# Substitutions in a minibinder against a Bacteroidia cyclic nucleotide-binding domain protein

The target is a cyclic nucleotide-binding domain protein from Bacteroidia.

Target sequence: MDRDILQKRRSDILNQYVTLTENELKKLDDVSLLRHVEKEQILIGSSQAARNMIFFARGYLRFFHYLEDGTEITSDFYFAPGFVTSFTSFVSGKPTNVNVQAMTDMEVLSIEREQLLRLYDDSHNIERAGRILTEQFAMNSELHLFSLLNYPAERRYLELFEQHPEYINQIPLKYLASYLGIKQETLSRIRKKLLRK

Starting binder sequence: SEYQAHMVQIAHSIELIYDWYYMLGLSMKEIHQRIYDFVKLLIEIMSKKGSPLAKRLLKALKEILKYLEENKDNFDIHNLMKFIEKLINQ

Folding the sequences together gives this model.
Amino acid sequence: MDRDILQKRRSDILNQYVTLTENELKKLDDVSLLRHVEKEQILIGSSQAARNMIFFARGYLRFFHYLEDGTEITSDFYFAPGFVTSFTSFVSGKPTNVNVQAMTDMEVLSIEREQLLRLYDDSHNIERAGRILTEQFAMNSELHLFSLLNYPAERRYLELFEQHPEYINQIPLKYLASYLGIKQETLSRIRKKLLRK
Amino acid sequence: SEYQAHMVQIAHSIELIYDWYYMLGLSMKEIHQRIYDFVKLLIEIMSKKGSPLAKRLLKALKEILKYLEENKDNFDIHNLMKFIEKLINQ
Repeated sequence: MDRDILQKRRSDILNQYVTLTENELKKLDDVSLLRHVEKEQILIGSSQAARNMIFFARGYLRFFHYLEDGTEITSDFYFAPGFVTSFTSFVSGKPTNVNVQAMTDMEVLSIEREQLLRLYDDSHNIERAGRILTEQFAMNSELHLFSLLNYPAERRYLELFEQHPEYINQIPLKYLASYLGIKQETLSRIRKKLLRK
Repeated sequence: SEYQAHMVQIAHSIELIYDWYYMLGLSMKEIHQRIYDFVKLLIEIMSKKGSPLAKRLLKALKEILKYLEENKDNFDIHNLMKFIEKLINQ
């Protein structure tokens, strides 16, 4: 994906929340590094502090955690377009237990934490955009957890299917079943039931 | 297990809520109170369910609430996550 396309999609999202000047967008772009990320690449490992805020415009990521016995649990999926980091690690500067993995090839724009903090100091509008995005991440997390606790897996699968139809069939069954908290056999039955028509 | 999958997502949601309130500039006391109230809400939801999974989750949530009560004055998100990790593995 071309750098200019990635930058435009990022600015379109940011301009939904604040009005950024061309100079502010240029400052943001000047500290952004274009990276190619390969499918299955770990963007943020659990042994490392998250030092970057990442924007991606196509593909999806998964968040996963290892239990003491080595069992892997998928805790979340993030679908393009959007911003991603391990926010607790990014804020604290300390490692967290979460791993972030690319599930598709993608191009990303990456901003180092210190550069982003300097932009916050230099631009009230960029800092305001960061705050609004954080508020939305927190709201989405609360809604996700309420859905997990209140609704059966079939309904939660259907919601994911409706919200992200272009990615849901690409997600490996084992990760999707882990995310939904069900066995793969149960997920297969749910998928067959919903494809009846 | 379904228990472990749900507990990991509960832990993840608590971490994100902490990050949101921290970025909003709330004090550690205010953040502790918000997380405490959030866990109480989860307990209320799960106490209305009767499945074996719901009962196990309810027990874990009550342990988290007790931890929050006992650590009000020295609240630390990393220590809370370590505590929850023990509950995931029991």

All structures here are computed, and every effect on binding is a prediction drawn from them rather than a measurement.

## 1. Aspartate 19 to alanine

Asp19, in the binder's first helix, lies against target Phe87 and Thr88 and hydrogen-bonds to the threonine's side chain and backbone. Predicted affinity following its substitution by alanine turns out much higher, and this becomes the working design.

Ala19 touches only Phe87, while binder Gln9 and Ser13 rearrange their contacts. Burying a carboxylate beside an aromatic ring probably costs more in lost hydration than the hydrogen bonds repay, a cost that a methyl group avoids.

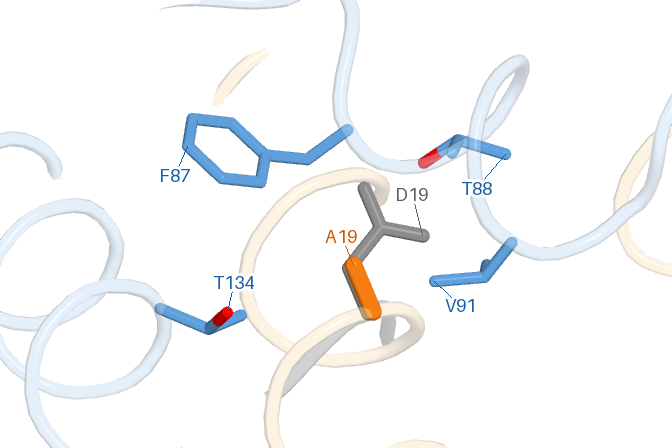
Aspartate 19 to alanine, with the old side chain gray, the new one orange, and target Phe87, Thr88, Val91 and Thr134 blue. The close-ups each come from a single predicted structure, whose polar contacts are dashed; only those that persist from model to model count as bonds in the text.

## 2. Glutamate 44 to aspartate

Glu44, in the binder's second helix, has no lasting contact with the target. The aspartate variant matches the working design in predicted affinity and is not kept. Asp44 also finds no partner, so shortening this side chain presumably leaves the interface undisturbed.

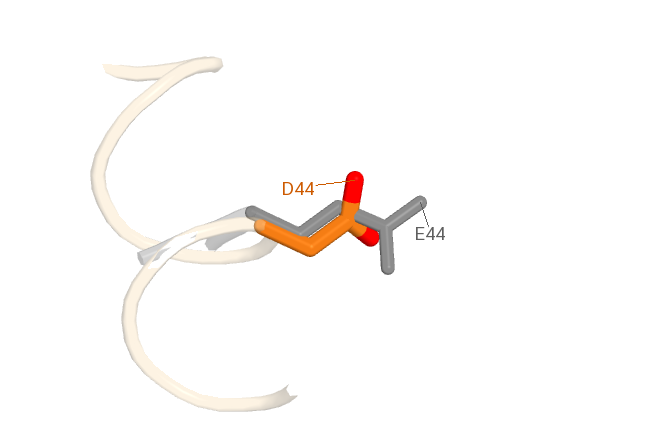
Glutamate 44 to aspartate, with no target residue near enough to draw.

## 3. Tryptophan 20 to leucine and histidine 78 to leucine

Binder Trp20 rests on target Thr134, Glu135 and Ala138. His78, in the binder's fourth helix, hydrogen-bonds to target Ser92 and touches Lys94. Leucine at both positions yields a binder expected to grip less firmly than the working design, which stands.

Leu20 reaches target Phe87 and Phe137 but leaves Glu135, and Leu78 retains only Lys94. Losing either the broad aromatic face or the bond to Ser92 could account for the decline.

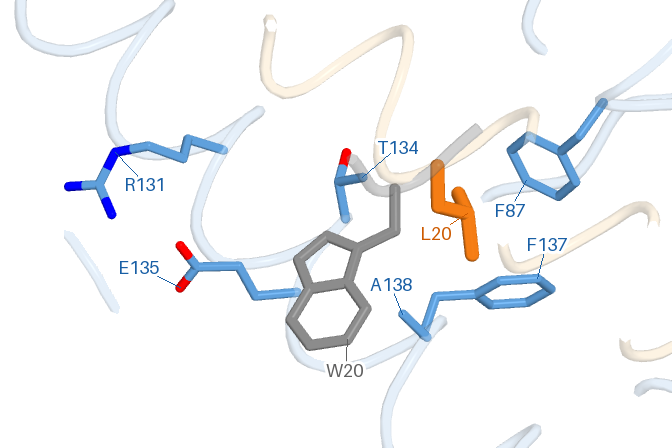
Tryptophan 20 to leucine, near target Phe87, Thr134, Glu135, Phe137 and Ala138.

## 4. Valine 8 to threonine and glutamine 9 to tryptophan

In the first helix, binder Val8 meets the target's strand residues His65, Ile73 and Ser75. Binder Gln9 hydrogen-bonds to target Ser141 and His144 and lies along Leu145 and Leu148. Under these substitutions, computed affinity moves sharply downward, and both are discarded.

The binder cannot be placed reliably on the target, so there are no new contacts to interpret. Tryptophan may be too large for the site, or threonine too polar for the strand surface.

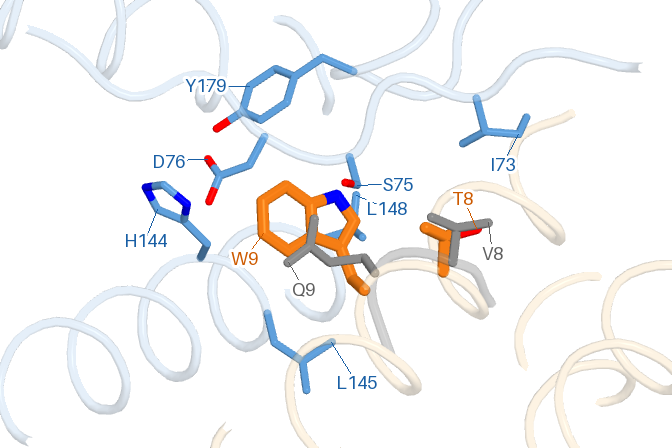
Valine 8 to threonine and glutamine 9 to tryptophan, with target Ile73, Ser75, His144, Leu145 and Leu148.

## 5. Methionine 23 to glutamate and asparagine 89 to phenylalanine

Met23, late in the binder's first helix, sits among target Val91, Tyr120 and Thr134. Asn89, near the binder's C-terminus, hydrogen-bonds to the backbone of target Glu68. Predicted affinity following the two substitutions turns out lower, and neither is carried forward.

Glu23 forms a salt bridge with target Arg113 but gives up Tyr120 and Thr134. Phe89 spreads over target Leu67, Glu68 and Asp69 without the hydrogen bond. The new ion pair apparently fails to repay these losses, though either substitution may be responsible.

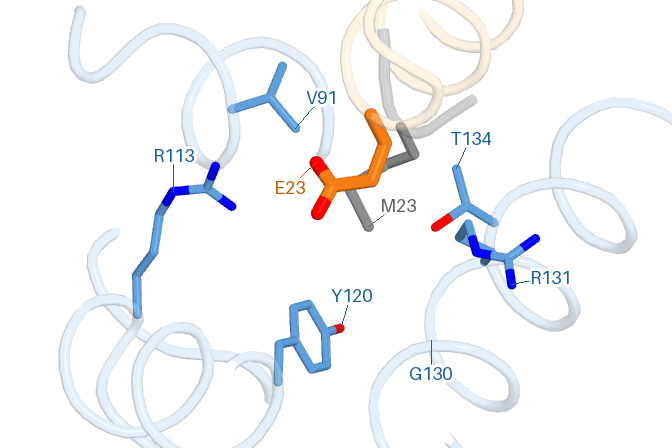
Methionine 23 to glutamate, with target Val91, Arg113, Tyr120 and Thr134.

## 6. Glutamine 9 to isoleucine and glutamate 15 to arginine

Binder Gln9 bonds to target Ser141 and His144, while Glu15, midway along the same binder helix, touches target Thr88 and makes a backbone hydrogen bond with it. The doubly substituted variant has greatly decreased predicted affinity relative to the working design and is set aside.

Ile9 preserves the packing of glutamine but not its hydrogen bonds. Arg15 retains Thr88 and adds target Val98. Lost bonds, a β-branched residue in a helix or the reversed charge may contribute, but the contacts do not explain so large a fall.

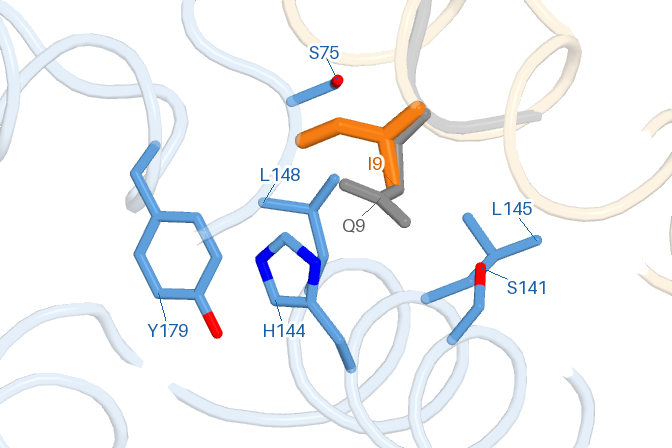
Glutamine 9 to isoleucine, beside target Ser141, His144, Leu145 and Leu148.

## 7. Methionine 23 to phenylalanine

Binder Met23, which touches target Val91, Tyr120 and Thr134, now changes alone. Phenylalanine yields a binder predicted to hold the target less firmly, so methionine stays.

Phe23 gains target Phe90 but, like Glu23, loses Tyr120. Hydrophobicity alone seems insufficient here: a flexible chain probably follows the contour of this site better than a rigid ring.

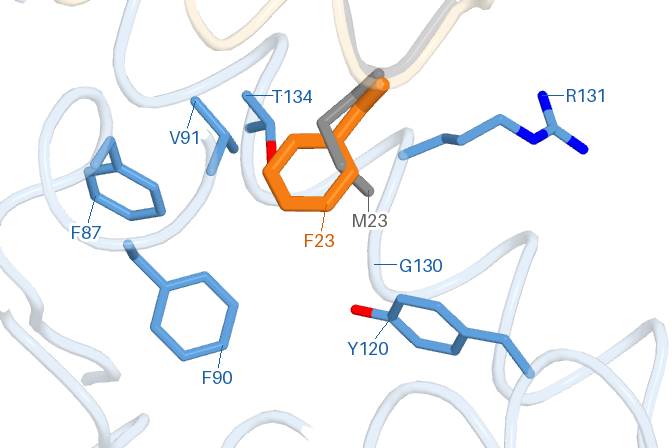
Methionine 23 to phenylalanine, among target Phe90, Val91, Tyr120 and Thr134.

## 8. Isoleucine 10 to tyrosine and alanine 19 to asparagine

On the first helix, binder Ile10 contacts target Leu145, and binder Ala19 contacts target Phe87. Under this pair of substitutions, modelled affinity moves far downward, and the working design is retained.

No dependable bound arrangement emerges. Asparagine returns a polar group of aspartate's size to position 19, which would fit the reading of design 1, but crowding by Tyr10 is also plausible.

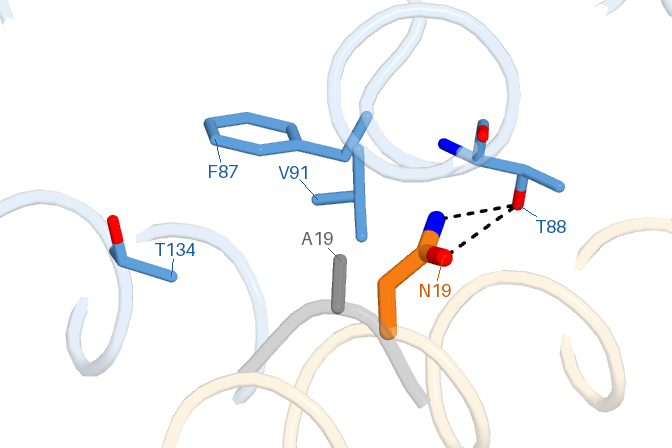
Alanine 19 to asparagine, with target Phe87, Thr88, Val91 and Thr134.

## 9. Phenylalanine 38 to glutamate and asparagine 89 to histidine

Phe38, in the binder's second helix, covers target Glu142 and Leu145, and binder Asn89 bonds to the backbone of target Glu68. Predicted affinity following both substitutions turns out essentially unchanged, and neither is adopted.

Glu38 still reaches Leu145 but brings its negative charge near Glu142. His89 touches target Leu67 and Glu68 without the hydrogen bond. These positions may be peripheral enough for water to soften both changes.

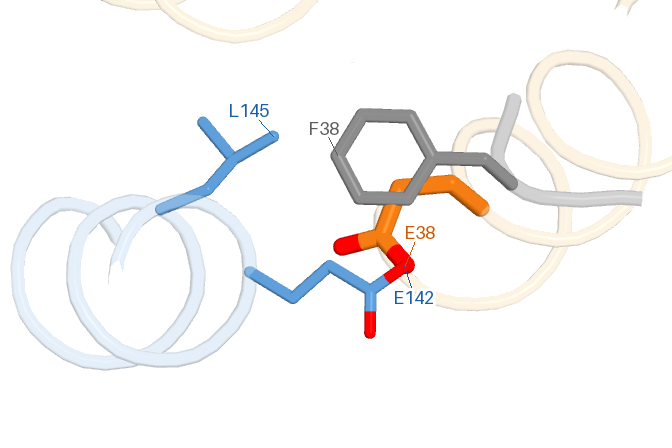
Phenylalanine 38 to glutamate, beside target Glu142 and Leu145.

## 10. Glutamate 15 to asparagine and leucine 16 to valine

Binder Glu15 lies on target Thr88, and its neighbor Leu16 fits against target Phe87, Phe137 and Ala138. This variant's computed affinity is decreased relative to the working design, and it is dropped.

Asn15 adds a hydrogen bond to Thr88, whereas Val16 exchanges Phe87 for target Ser141. Valine is probably too short to span the hydrophobic patch, although its effect is not separated from that of Asn15.

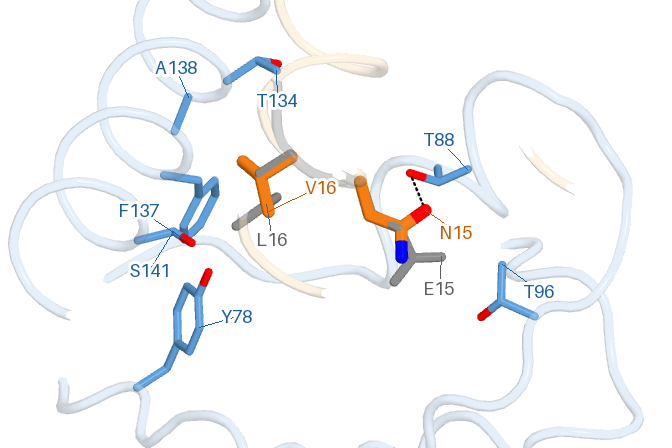
Glutamate 15 to asparagine and leucine 16 to valine, with target Thr88, Phe137, Ala138 and Ser141.

## 11. Glutamate 2 to glycine and leucine 42 to methionine

Glu2, at the binder's N-terminal end, only grazes target Gly181 and Ile182. Leu42, in its second helix, contacts target Leu145. The substitutions yield a binder expected to grip about as firmly as the working design, which remains in place.

Gly2 stays at the fringe, and Met42 extends to target Leu149. The added packing brings no evident gain, suggesting that either nonpolar chain serves at position 42.

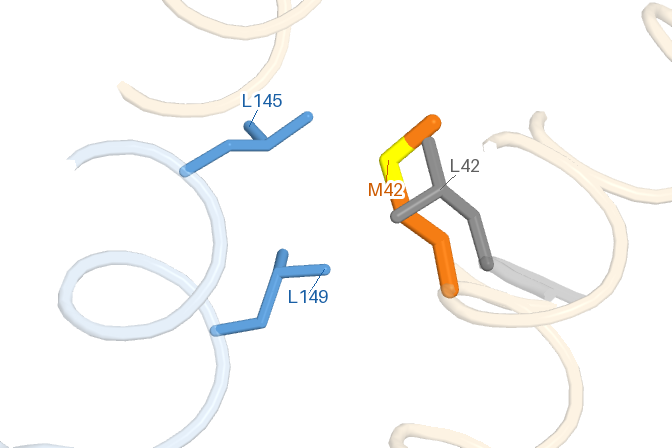
Leucine 42 to methionine, with target Leu145 and Leu149.

## 12. Isoleucine 77 to valine and glutamate 85 to aspartate

In the fourth helix, binder Ile77 touches target Thr88 and binder Glu85 hydrogen-bonds to target Asn97. Under these two shortenings, predicted affinity hardly moves, and neither is kept.

Val77 nearly loses touch with Thr88, and Asp85 gives up Asn97 and sits near the like charge of target Glu68. The original contacts therefore appear to contribute little.

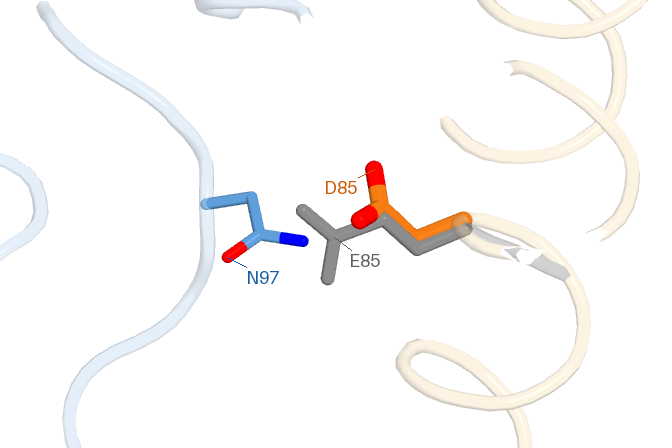
Glutamate 85 to aspartate, with target Asn97.

## 13. Histidine 12 to glutamine and tryptophan 20 to tyrosine

His12, in the binder's first helix, meets target Phe63 and Ser75 and hydrogen-bonds to Asp76. Binder Trp20 covers target Thr134, Glu135 and Ala138. Modelled affinity following the substitutions turns out about the same, leaving the working design as it is.

Gln12 bonds to Ser75 instead, and Tyr20 keeps Thr134 and Glu135 while hydrogen-bonding to the latter. The contrast with leucine in design 3 suggests that position 20 prefers an aromatic ring, though both designs carry a second substitution.

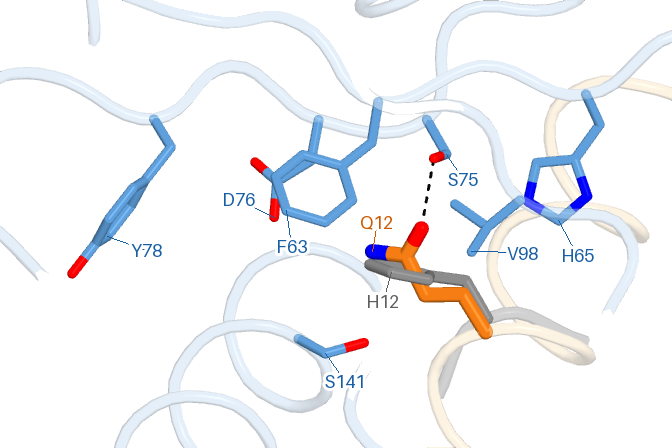
Histidine 12 to glutamine, near target Phe63, Ser75 and Asp76.

## 14. Serine 13 to threonine and leucine 65 to lysine

Ser13, central in the binder's first helix, hydrogen-bonds to the side chain and backbone of target Ser141. Leu65, in the binder's third helix, has no persistent target partner. The variant's predicted affinity is increased, and it becomes the working design.

Thr13 keeps those bonds and also nestles against target Ser141, Glu142 and Leu145, although binder His12 loses target Asp76. Lys65 stays out of contact. Threonine's extra methyl group is the likelier cause, adding packing while preserving the hydroxyl, but an indirect effect of Lys65 cannot be excluded.

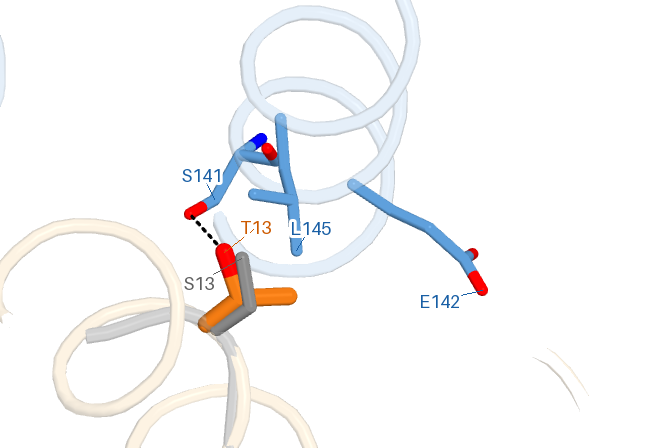
Serine 13 to threonine, with target Ser141, Glu142 and Leu145.

## 15. Glutamate 2 to serine and isoleucine 17 to lysine

Binder Glu2 and Ile17, both in the first helix, merely brush target Gly181 and Ala138, respectively. Substituting them yields a binder predicted to grip more firmly than the working design, which it replaces.

Ser2 hydrogen-bonds to the backbone of Gly181, and Lys17 forms a salt bridge with target Glu142. Each turns a marginal contact into a specific polar one, so either or both may supply the gain.

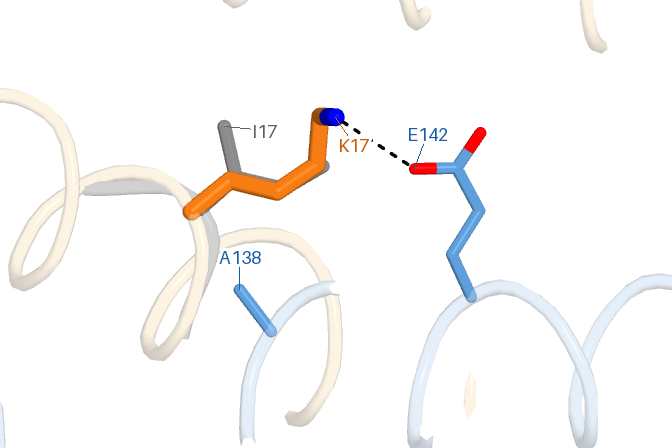
Isoleucine 17 to lysine, with target Ala138 and Glu142.

## 16. Glutamine 9 to leucine and isoleucine 77 to tyrosine

Binder Gln9 now bonds to target Ser141 and lies along His144, Leu145 and Leu148, while binder Ile77 touches target Thr88. Under these substitutions, computed affinity does not move appreciably, and neither is adopted.

Leu9 and Tyr77 preserve the packing, but the bond to Ser141 disappears, as do hydrogen bonds from binder His6 and His78. Hydrogen bonding at position 9 thus seems dispensable in this background, which points toward isoleucine's shape or Arg15 as the difficulty in design 6.

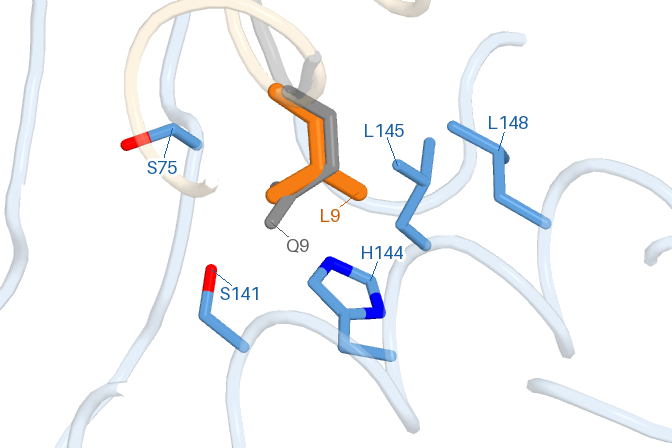
Glutamine 9 to leucine, beside target Ser141, His144, Leu145 and Leu148.

## The resulting design and what the target favors

Design 15 ranks best overall, with predicted binding far stronger than that of the start. It carries aspartate 19 to alanine, serine 13 to threonine, leucine 65 to lysine, glutamate 2 to serine and isoleucine 17 to lysine.

Final binder sequence: SSYQAHMVQIAHTIELKYAWYYMLGLSMKEIHQRIYDFVKLLIEIMSKKGSPLAKRLLKALKEIKKYLEENKDNFDIHNLMKFIEKLINQ

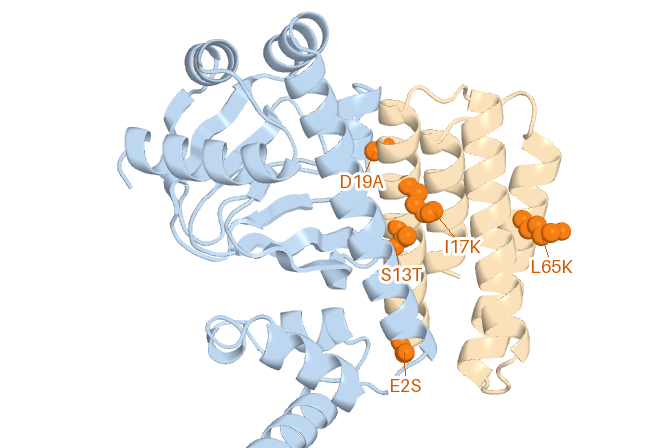
The whole final complex, with the target pale blue, the binder pale orange, and side chains that differ from the start as orange spheres.

The binder's first helix carries most of the modelled interface. Facing the target surface around Phe87, Val91, Tyr120 and Thr134, the predictions favor closely fitted nonpolar side chains: a small alanine at binder position 19 and a flexible methionine at 23, each supported by a single substitution. Paired substitutions suggest leucine at 16 and an aromatic ring at 20.

Polar groups are favored where they meet a matching partner, again on paired evidence: threonine at 13 for target Ser141, lysine at 17 for target Glu142, and serine at 2 for the backbone of target Gly181. Binder position 9 accepts glutamine or leucine, and positions 12, 38, 42, 44, 77 and 85 tolerate the substitutions tried.

The predictions disfavor aspartate at 19 and phenylalanine at 23. With less certainty, they argue against bulky aromatics at 9 or 10, isoleucine at 9, threonine at 8, arginine at 15, a shortened chain at 16, asparagine at 19 and glutamate at 23. On the nonpolar part of this target, they generally reward a close fit more than an added hydrogen bond or salt bridge.